Side-chain changes in a minibinder directed at a Flavobacteriaceae histidine kinase

Target sequence: MTDLTIFYTDDDEDDLNIFTDAVESIPEKIQLLTYTGGEKLLDAIYNPPPTPHMVFLDLNMPGKNGFDVLSELRNSGENNIPVIIFSTSSEPGIIEKCRFLGANLFITKPILMKDIVKSIQHALAINWKEFVPNSNNFVYKA

Starting binder sequence: MSIKQEIKLLKAQLIINKKYMKKYLLAYKTSKKNKKKYYKKYENFYQMYKETMKELKKAKKKQ

Modelled complex:
Amino acid sequence: MTDLTIFYTDDDEDDLNIFTDAVESIPEKIQLLTYTGGEKLLDAIYNPPPTPHMVFLDLNMPGKNGFDVLSELRNSGENNIPVIIFSTSSEPGIIEKCRFLGANLFITKPILMKDIVKSIQHALAINWKEFVPNSNNFVYKA
Amino acid sequence: MSIKQEIKLLKAQLIINKKYMKKYLLAYKTSKKNKKKYYKKYENFYQMYKETMKELKKAKKKQ
């Protein structure tokens, strides 16, 4: 069984550390790599190894923001890497924009560590090859 | 989950609580129309902070 590799990008170091702590509490063996900005994330994706099994992406970053990253990844034409938006936003317009741009899942950042863990476990349990985002399954709230 | 992992998650929870307390205290101080709403949100996260501190103390006694 191959270890899962997750990339997570967020400019907030507290959020990176919180996510890291949540992943470490999960019994599955996961390689987590974190990035502080969209350009660093894209560089890592374009220069494997490792290749991520999935990417958690914050929207609100300075410079190349999460929308910019998502758009570039999908316009690259080369990959079907699952992209999970992980954001404090819950506005319907922002959610629909992310779905239109090609995100696979939208998770509103929970305020409880137990719900952050549940959210990551939800993403780990998805069979991305068969998952088709729609209005009923695109947003996950733990 | 080990007690060591539980303590780590409780410490991370305190960081979350403090971030939202700071956010809503600032929103309270700068808002003209929504002061009561933002102060209530601040109070809610402050209560969460206090409860998390109680749980952390309890977990540390088990360590």
């Amino acid at each position: 069984m191959t270890d899962l590799t997750i990339f997570y990008t967020d400019d907030d170091e507290d959020d990176l550390n919180i996510f890291t702590d949540a992943v470490e509490s999960i019994p599955e063996k996961i390689q987590l790599l974190t990035y502080t900005g969209g350009e660093k994330l894209l560089d890592a994706i374009y220069n494997p190894p490792p290749t991520p099994h999935m990417v958690f992406l914050d929207l609100n970053m300075p410079g190349k923001n999460g929308f910019d990253v998502l758009s570039e990844l999908r316009n690259s034409g080369e990959n079907n890497i699952p992209v999970i938006i992980f954001s404090t936003s819950s506005e319907p317009g922002i959610i629909e924009k992310c779905r239109f741009l090609g995100a696979n899942l939208f998770i509103t950042k929970p305020i409880l560590m137990k719900d952050i863990v549940k959210s990551i476990q939800h993403a780990l349990a998805i069979n991305w090859k068969e998952f088709v985002p729609n209005s009923n399954n695109f947003v996950y709230k733990a | 989950m080990s007690i060591k992992q539980e303590i780590k998650l409780l410490k991370a929870q305190l960081i979350i609580n403090k971030k939202y307390m700071k956010k809503y205290l600032l929103a309270y101080k700068t808002s003209k129309k929504n002061k009561k709403k933002y102060y209530k949100k601040y109070e809610n996260f402050y209560q969460m902070y206090k409860e998390t501190m109680k749980e952390l103390k309890k977990a540390k006694k088990k360590q």

The target was a histidine kinase from Flavobacteriaceae, possibly a single domain of it. Its site combined an acidic stretch (Asp12, Asp14, Asp15, Asp21 and Glu24) with a hydrophobic patch (Ile18, Ile111, Leu112 and Met113). The 63-residue binder laid its first helix across both, while Phe45 and Met48 of its second helix reached target Ile111. All structures and outcomes here were computed rather than measured, and real binding may differ.

The first candidate, Gln13Met, ranked far lower than the starting design. Gln13, in the binder's first helix, had hydrogen-bonded to the backbone of target Ile111 and Met113 while resting against Leu112 and Met113. The variant could not be placed reliably on the target, probably because methionine, although similar in length, lacks the amide that made those bonds.

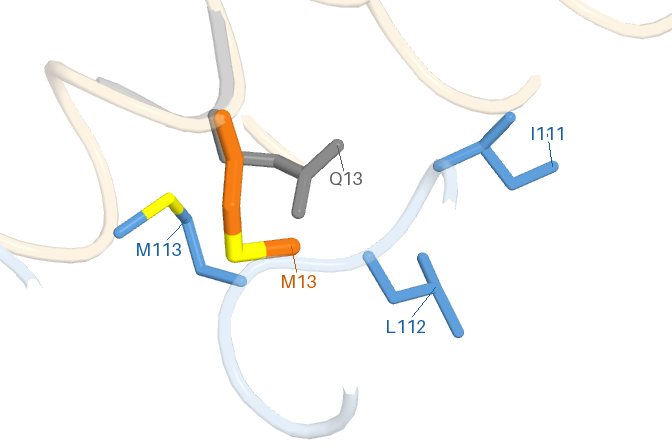
Gln13Met overlaid on the earlier pose, with the old side chain in gray, the new one in orange and target Ile111, Leu112 and Met113 in blue. These views use one predicted model apiece and draw its polar contacts as dashes; the discussion ignores those that don't recur across predictions.

Combining Ala12Gly, Lys19Glu and Met48Trp sharply decreased predicted affinity. Binder Ala12 had touched target Met113, Lys19 had formed salt bridges with target Asp12 and Asp15, and Met48 had met target Ile111. No dependable complex emerged. Charge repulsion, a helix loosened by glycine or the bulk of tryptophan could each have contributed.

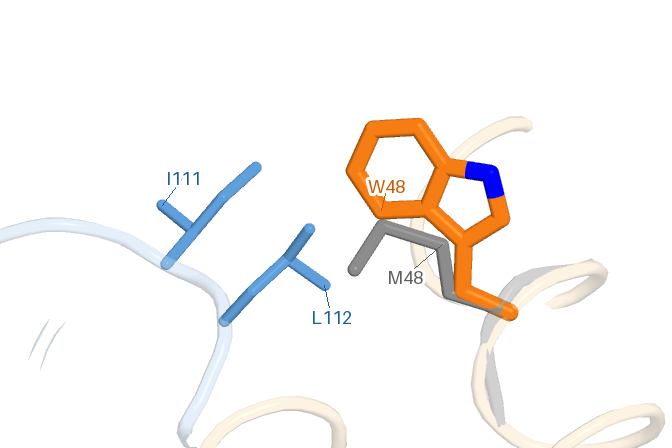
Met48Trp overlaid on the earlier pose, near target Ile111 and Leu112.

A candidate with Gln13Glu, Ile15Leu and Lys19Tyr was predicted to bind much more weakly, and its position was uncertain. The change at binder Ile15, which had lain against target Asp14, was conservative. However, charged glutamate cannot donate a hydrogen bond as glutamine does, and tyrosine cannot form lysine's salt bridges, so either may have been costly.

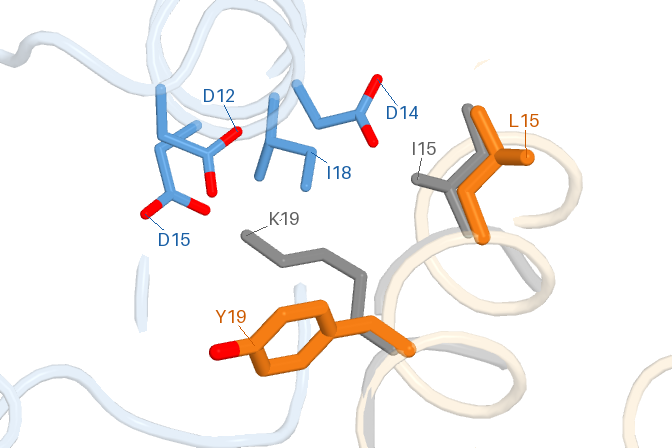
Lys19Tyr and Ile15Leu superimposed on the earlier pose, with target Asp12, Asp14, Asp15 and Ile18.

With Gln13Phe, Ile15Arg and Lys19Tyr, the modelled interaction became far weaker, and no clear binding mode remained. This set also removed both the binder's backbone-binding amide and its positive charge at position 19. An arginine near target Asp14 apparently could not compensate.

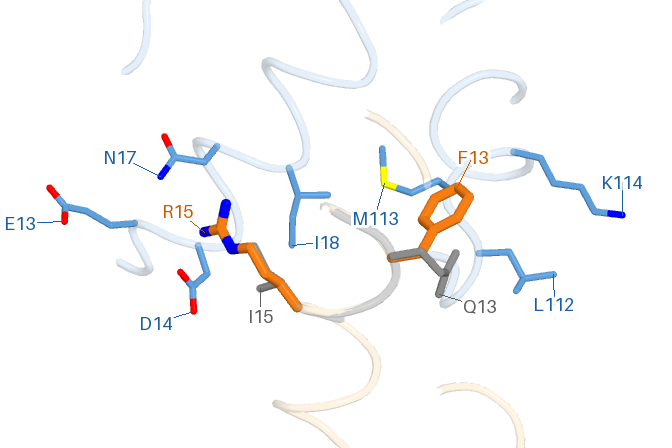
Gln13Phe and Ile15Arg superimposed on the earlier pose, with target residues including Asp14, Ile18, Leu112 and Met113.

Ala12Phe alone ranked far lower. The binder's alanine had fitted its methyl group against target Met113, and the variant had no trustworthy placement. An aromatic ring probably needed more room than this close approach of the helix allowed.

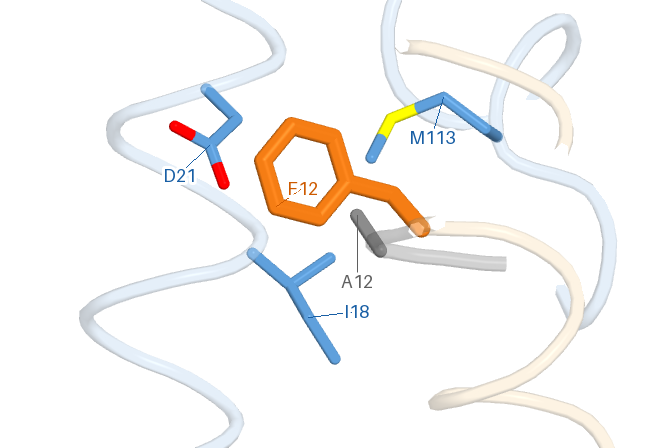
Ala12Phe beside target Ile18, Asp21 and Met113.

Tyr38Asn, in the binder's second helix, increased predicted affinity. Neither residue kept a steady contact with the target, so the contacts did not explain the gain. This candidate became the best design so far, and Asn38 was carried forward.

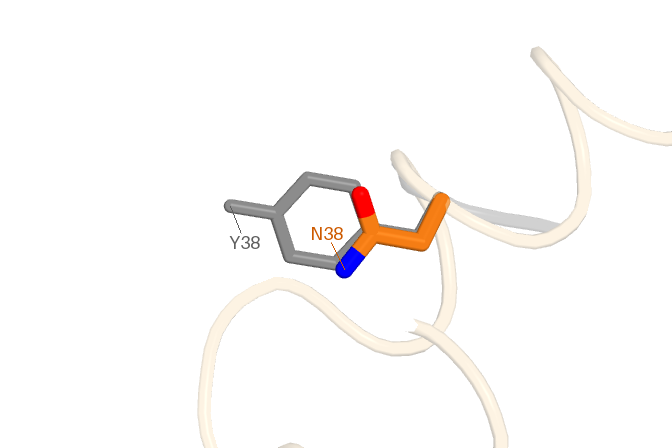
Tyr38Asn, with no target residue near enough to be shown.

On that background, Leu9Ser was predicted to bind much more weakly. Binder Leu9 had leaned on Asp21 and Ser25 in the target helix, whereas serine only grazed target Met113. Binder Gln13 also lost its packing against Met113, although Lys8 gained a salt bridge to target Asp21. The small, polar serine likely left the interface underfilled.

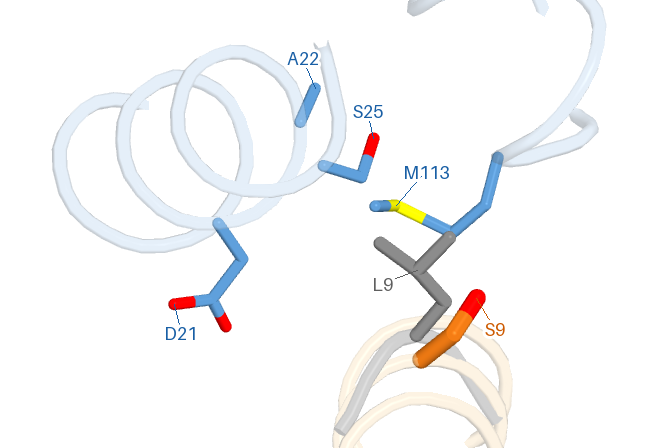
Leu9Ser with target Asp21, Ala22, Ser25 and Met113.

Together, Leu9Arg, Ile15Arg and Tyr20Thr ranked far below the best design so far. The replaced binder residues had covered target Asp21 and Ser25, Asp14, and Ile111, respectively. No reliable arrangement was found, perhaps because two long, charged side chains and a short threonine could not reproduce that packing.

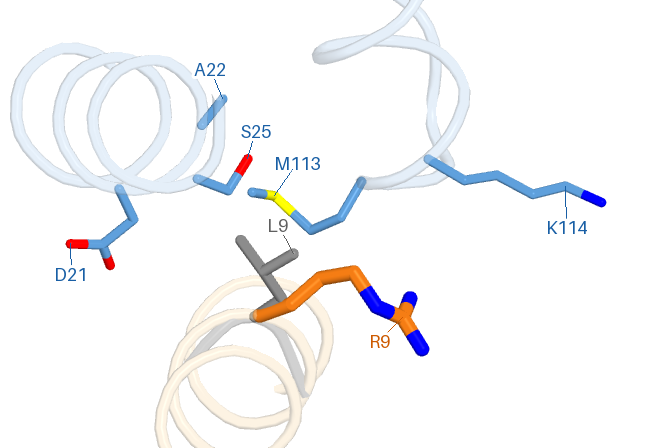
Leu9Arg overlaid on the earlier pose, with target residues including Asp21, Ser25 and Met113.

Predicted affinity fell steeply with Lys8Arg, Gln13Val and Ile15Thr, and the binder's placement became doubtful. Arginine could in principle have kept the salt bridge from binder Lys8 to target Glu24. Valine, however, could not replace the hydrogen bonds of Gln13, and threonine offered target Asp14 less surface. Both also favor helices only weakly, but the individual effects were not separated.

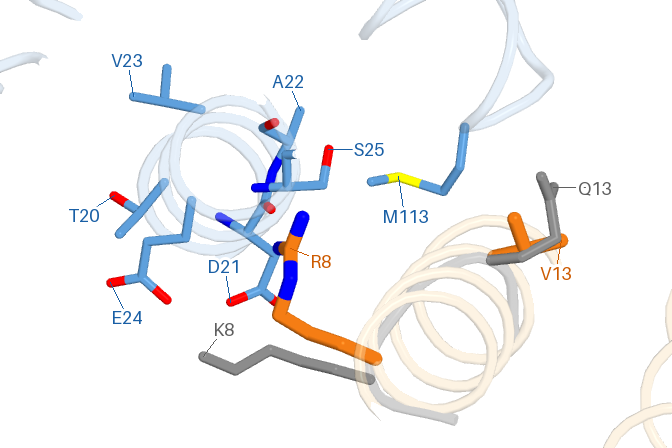
Gln13Val and Lys8Arg overlaid on the earlier pose, with target residues including Asp21, Glu24 and Met113.

Gln5His, Ile15Arg and Phe45Asn made the modelled interaction much weaker. In the best design so far, binder Gln5 lay against target Ser25 and Phe45 against target Ile111, and their replacements made only glancing contact. Position 15 traded packing on target Asp14 for a salt bridge to Asp21. Binder Lys8 also paired with Asp21, while Leu9 and Met48 reached target Met113 and Leu112, respectively. These additions seemingly did not offset the lost packing.

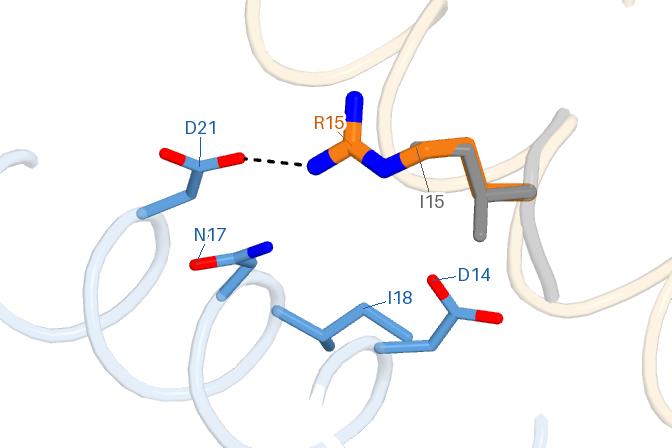
Ile15Arg with target Asp14, Asn17, Ile18 and Asp21.

The Ile16Phe candidate ranked far lower. Binder Ile16 had nestled among target Ile18, Ile111 and Met113, and the variant could not be positioned with confidence. Because phenylalanine is also hydrophobic, the result suggested that size and shape mattered in this recess.

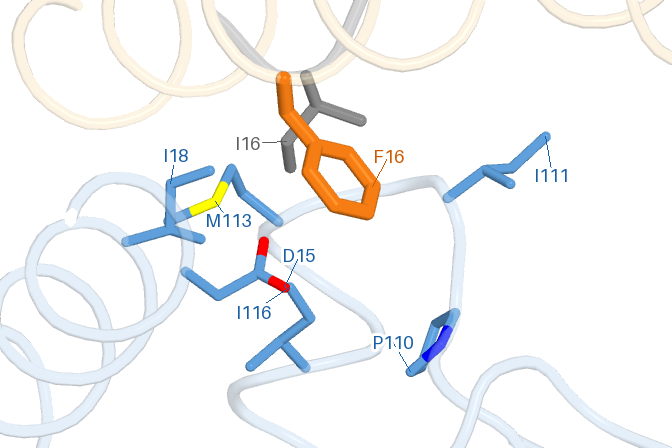
Ile16Phe among target residues including Ile18, Ile111, Met113 and Ile116.

A candidate with Gln5Met, Asn17Phe and Lys19Arg was predicted to bind more tightly. Binder Met5 stretched along target Asp21, Glu24 and Ser25, where glutamine had reached only Ser25. Phe17 met target Ile111 and Leu112 from a position that had lacked steady contact, and Arg19 preserved the salt bridges to target Asp12 and Asp15. Binder Lys8 and Met48 lost their packing on target Asp21 and Ile111, respectively. Broader nonpolar contact plausibly explained the gain, though no single change could be credited. All three were carried forward with Asn38 as the best design so far.

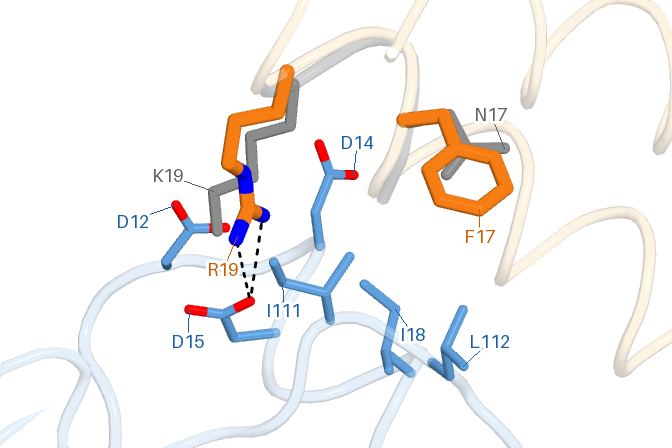
Lys19Arg and Asn17Phe with target residues including Asp12, Asp15, Ile111 and Leu112.

Relative to that design, Arg19Tyr decreased predicted affinity. The salt bridges to target Asp12 and Asp15 disappeared, and the neutral tyrosine found no lasting contact. A new salt bridge from binder Lys8 to target Asp21 apparently did not replace them.

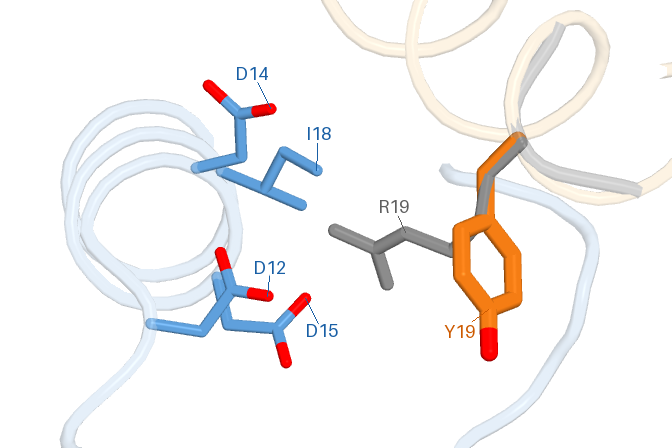
Arg19Tyr with target Asp12, Asp14, Asp15 and Ile18.

Arg19His ranked lower as well. Histidine, shorter and mostly uncharged at neutral pH, held neither target aspartate, consistent with a need for reach and positive charge. Binder Phe17 also slipped off target Ile111, while Lys8 again paired with target Asp21.

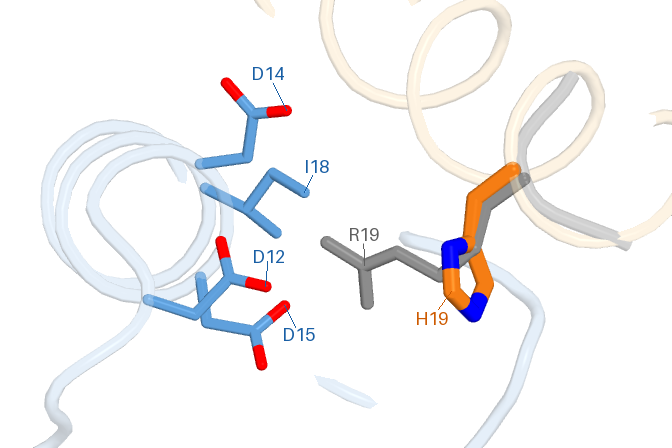
Arg19His with target Asp12, Asp14, Asp15 and Ile18.

The modelled interaction weakened with Tyr20Arg. The binder's tyrosine had rested on target Ile111, which arginine only brushed, and Phe17 lost its contact there too. Binder Lys8 gained the salt bridge to target Asp21, but a ring appeared to suit this hydrophobic loop residue better than a charged chain did.

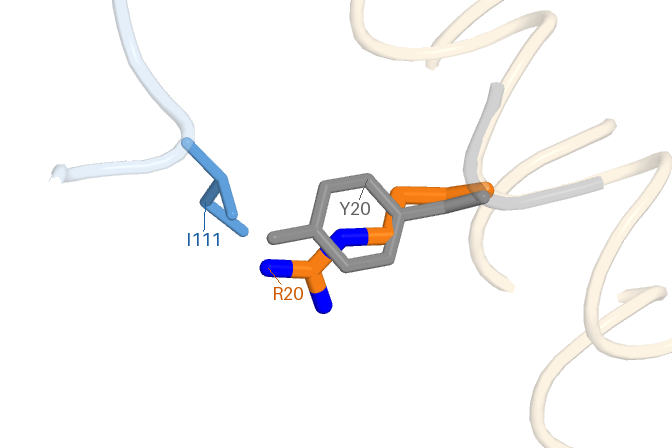
Tyr20Arg beside target Ile111.

Arg19Glu was predicted to bind far more weakly, with no credible placement on the target. A carboxylate replacing the partner of target Asp12 and Asp15 would be expected to repel them, which may explain why the loss exceeded that seen with tyrosine or histidine alone.

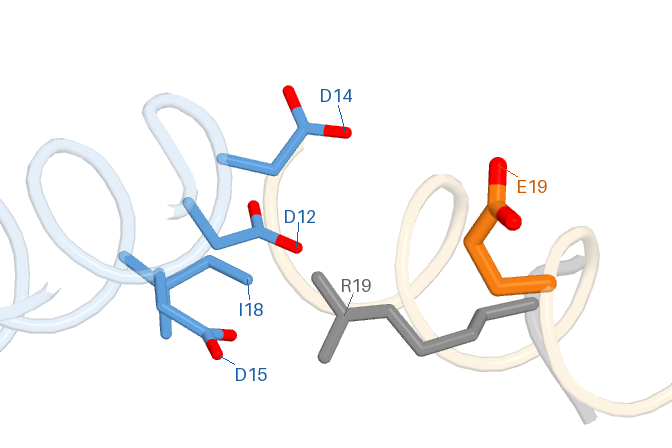
Arg19Glu superimposed on the earlier pose, with target Asp12, Asp14, Asp15 and Ile18.

Gln13Phe on its own caused a large decrease in predicted affinity and left the binding mode unresolved. Phenylalanine cannot make glutamine's hydrogen bonds to the backbone of target Ile111 and Met113. As with methionine, hydrophobicity seemed a poor substitute for them, despite the nonpolar side chains nearby.

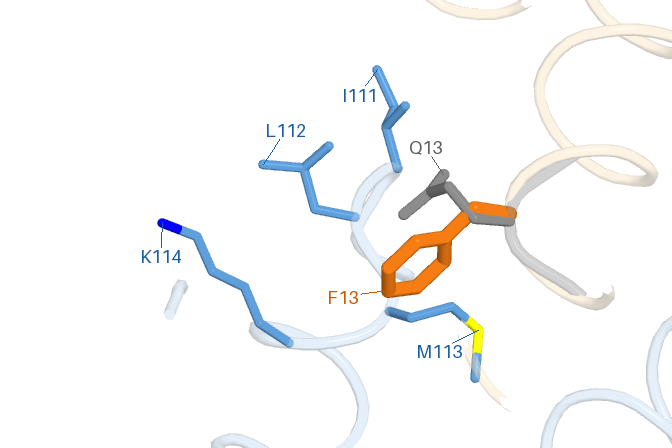
Gln13Phe superimposed on the earlier pose, with target Ile111, Leu112, Met113 and Lys114.

Met5Leu, Leu9Ile and Ala12Asn left predicted affinity essentially unchanged. Binder Leu5 kept target Glu24 and Ser25 but lost Asp21, and Ile9 kept target Asp21 while exchanging Ser25 for Met113. Asn12 retained target Met113, added Ile18 and hydrogen-bonded to Asp21, whereas binder Ile16 lost contact with Met113. Gains and losses may have cancelled, and these changes were not kept.

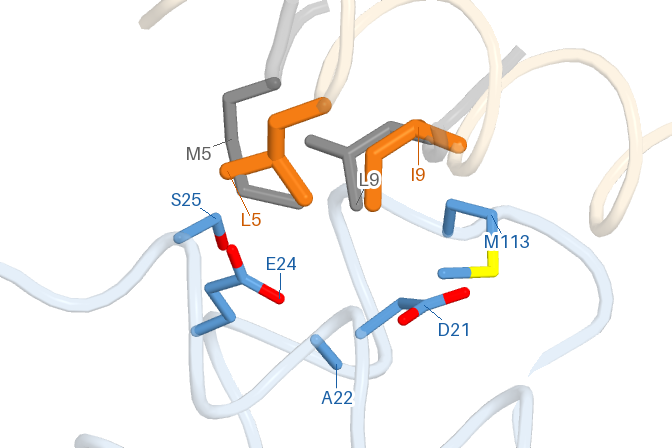
Met5Leu and Leu9Ile with target Asp21, Ala22, Glu24, Ser25 and Met113.

The best design overall carried Gln5Met, Asn17Phe, Lys19Arg and Tyr38Asn. It ranked far higher than the starting design, and its interface was predicted with confidence.

Final binder sequence: MSIKMEIKLLKAQLIIFKRYMKKYLLAYKTSKKNKKKNYKKYENFYQMYKETMKELKKAKKKQ

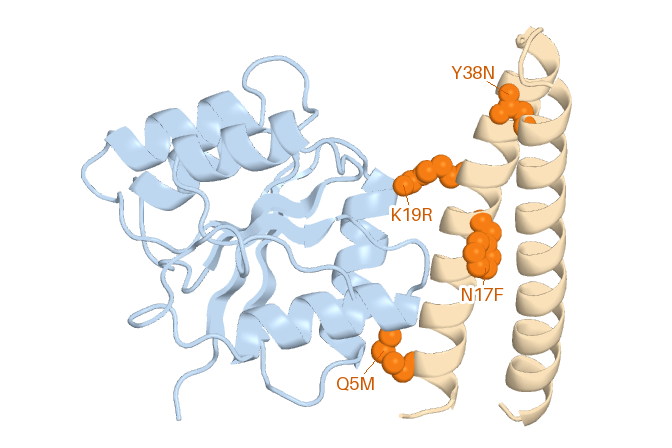
The whole final complex, with the target in pale blue, the binder in pale orange and the side chains that differ from the start as orange spheres.

Against this target, the predictions favored a binder helix with two polar anchors: glutamine at position 13 for the backbone of target Ile111 and Met113, and arginine or lysine at 19 for target Asp12 and Asp15. Around these they favored close packing, with isoleucine at 16, a compact residue at 12, a sizeable aliphatic residue at 9 and tyrosine at 20. Binder Met5 and Phe17 widened the contact as part of a favorable combination, while Leu5, Ile9 and Asn12 were tolerated together. Binder Lys8, Ile15 and Phe45 completed the interface but were never changed alone, and Asn38 helped without steady contact. The predictions disfavored replacing Gln13, neutralizing or especially reversing the charge at 19, placing phenylalanine at 12 or 16, shrinking position 9 to serine, and exchanging the ring at 20 for arginine.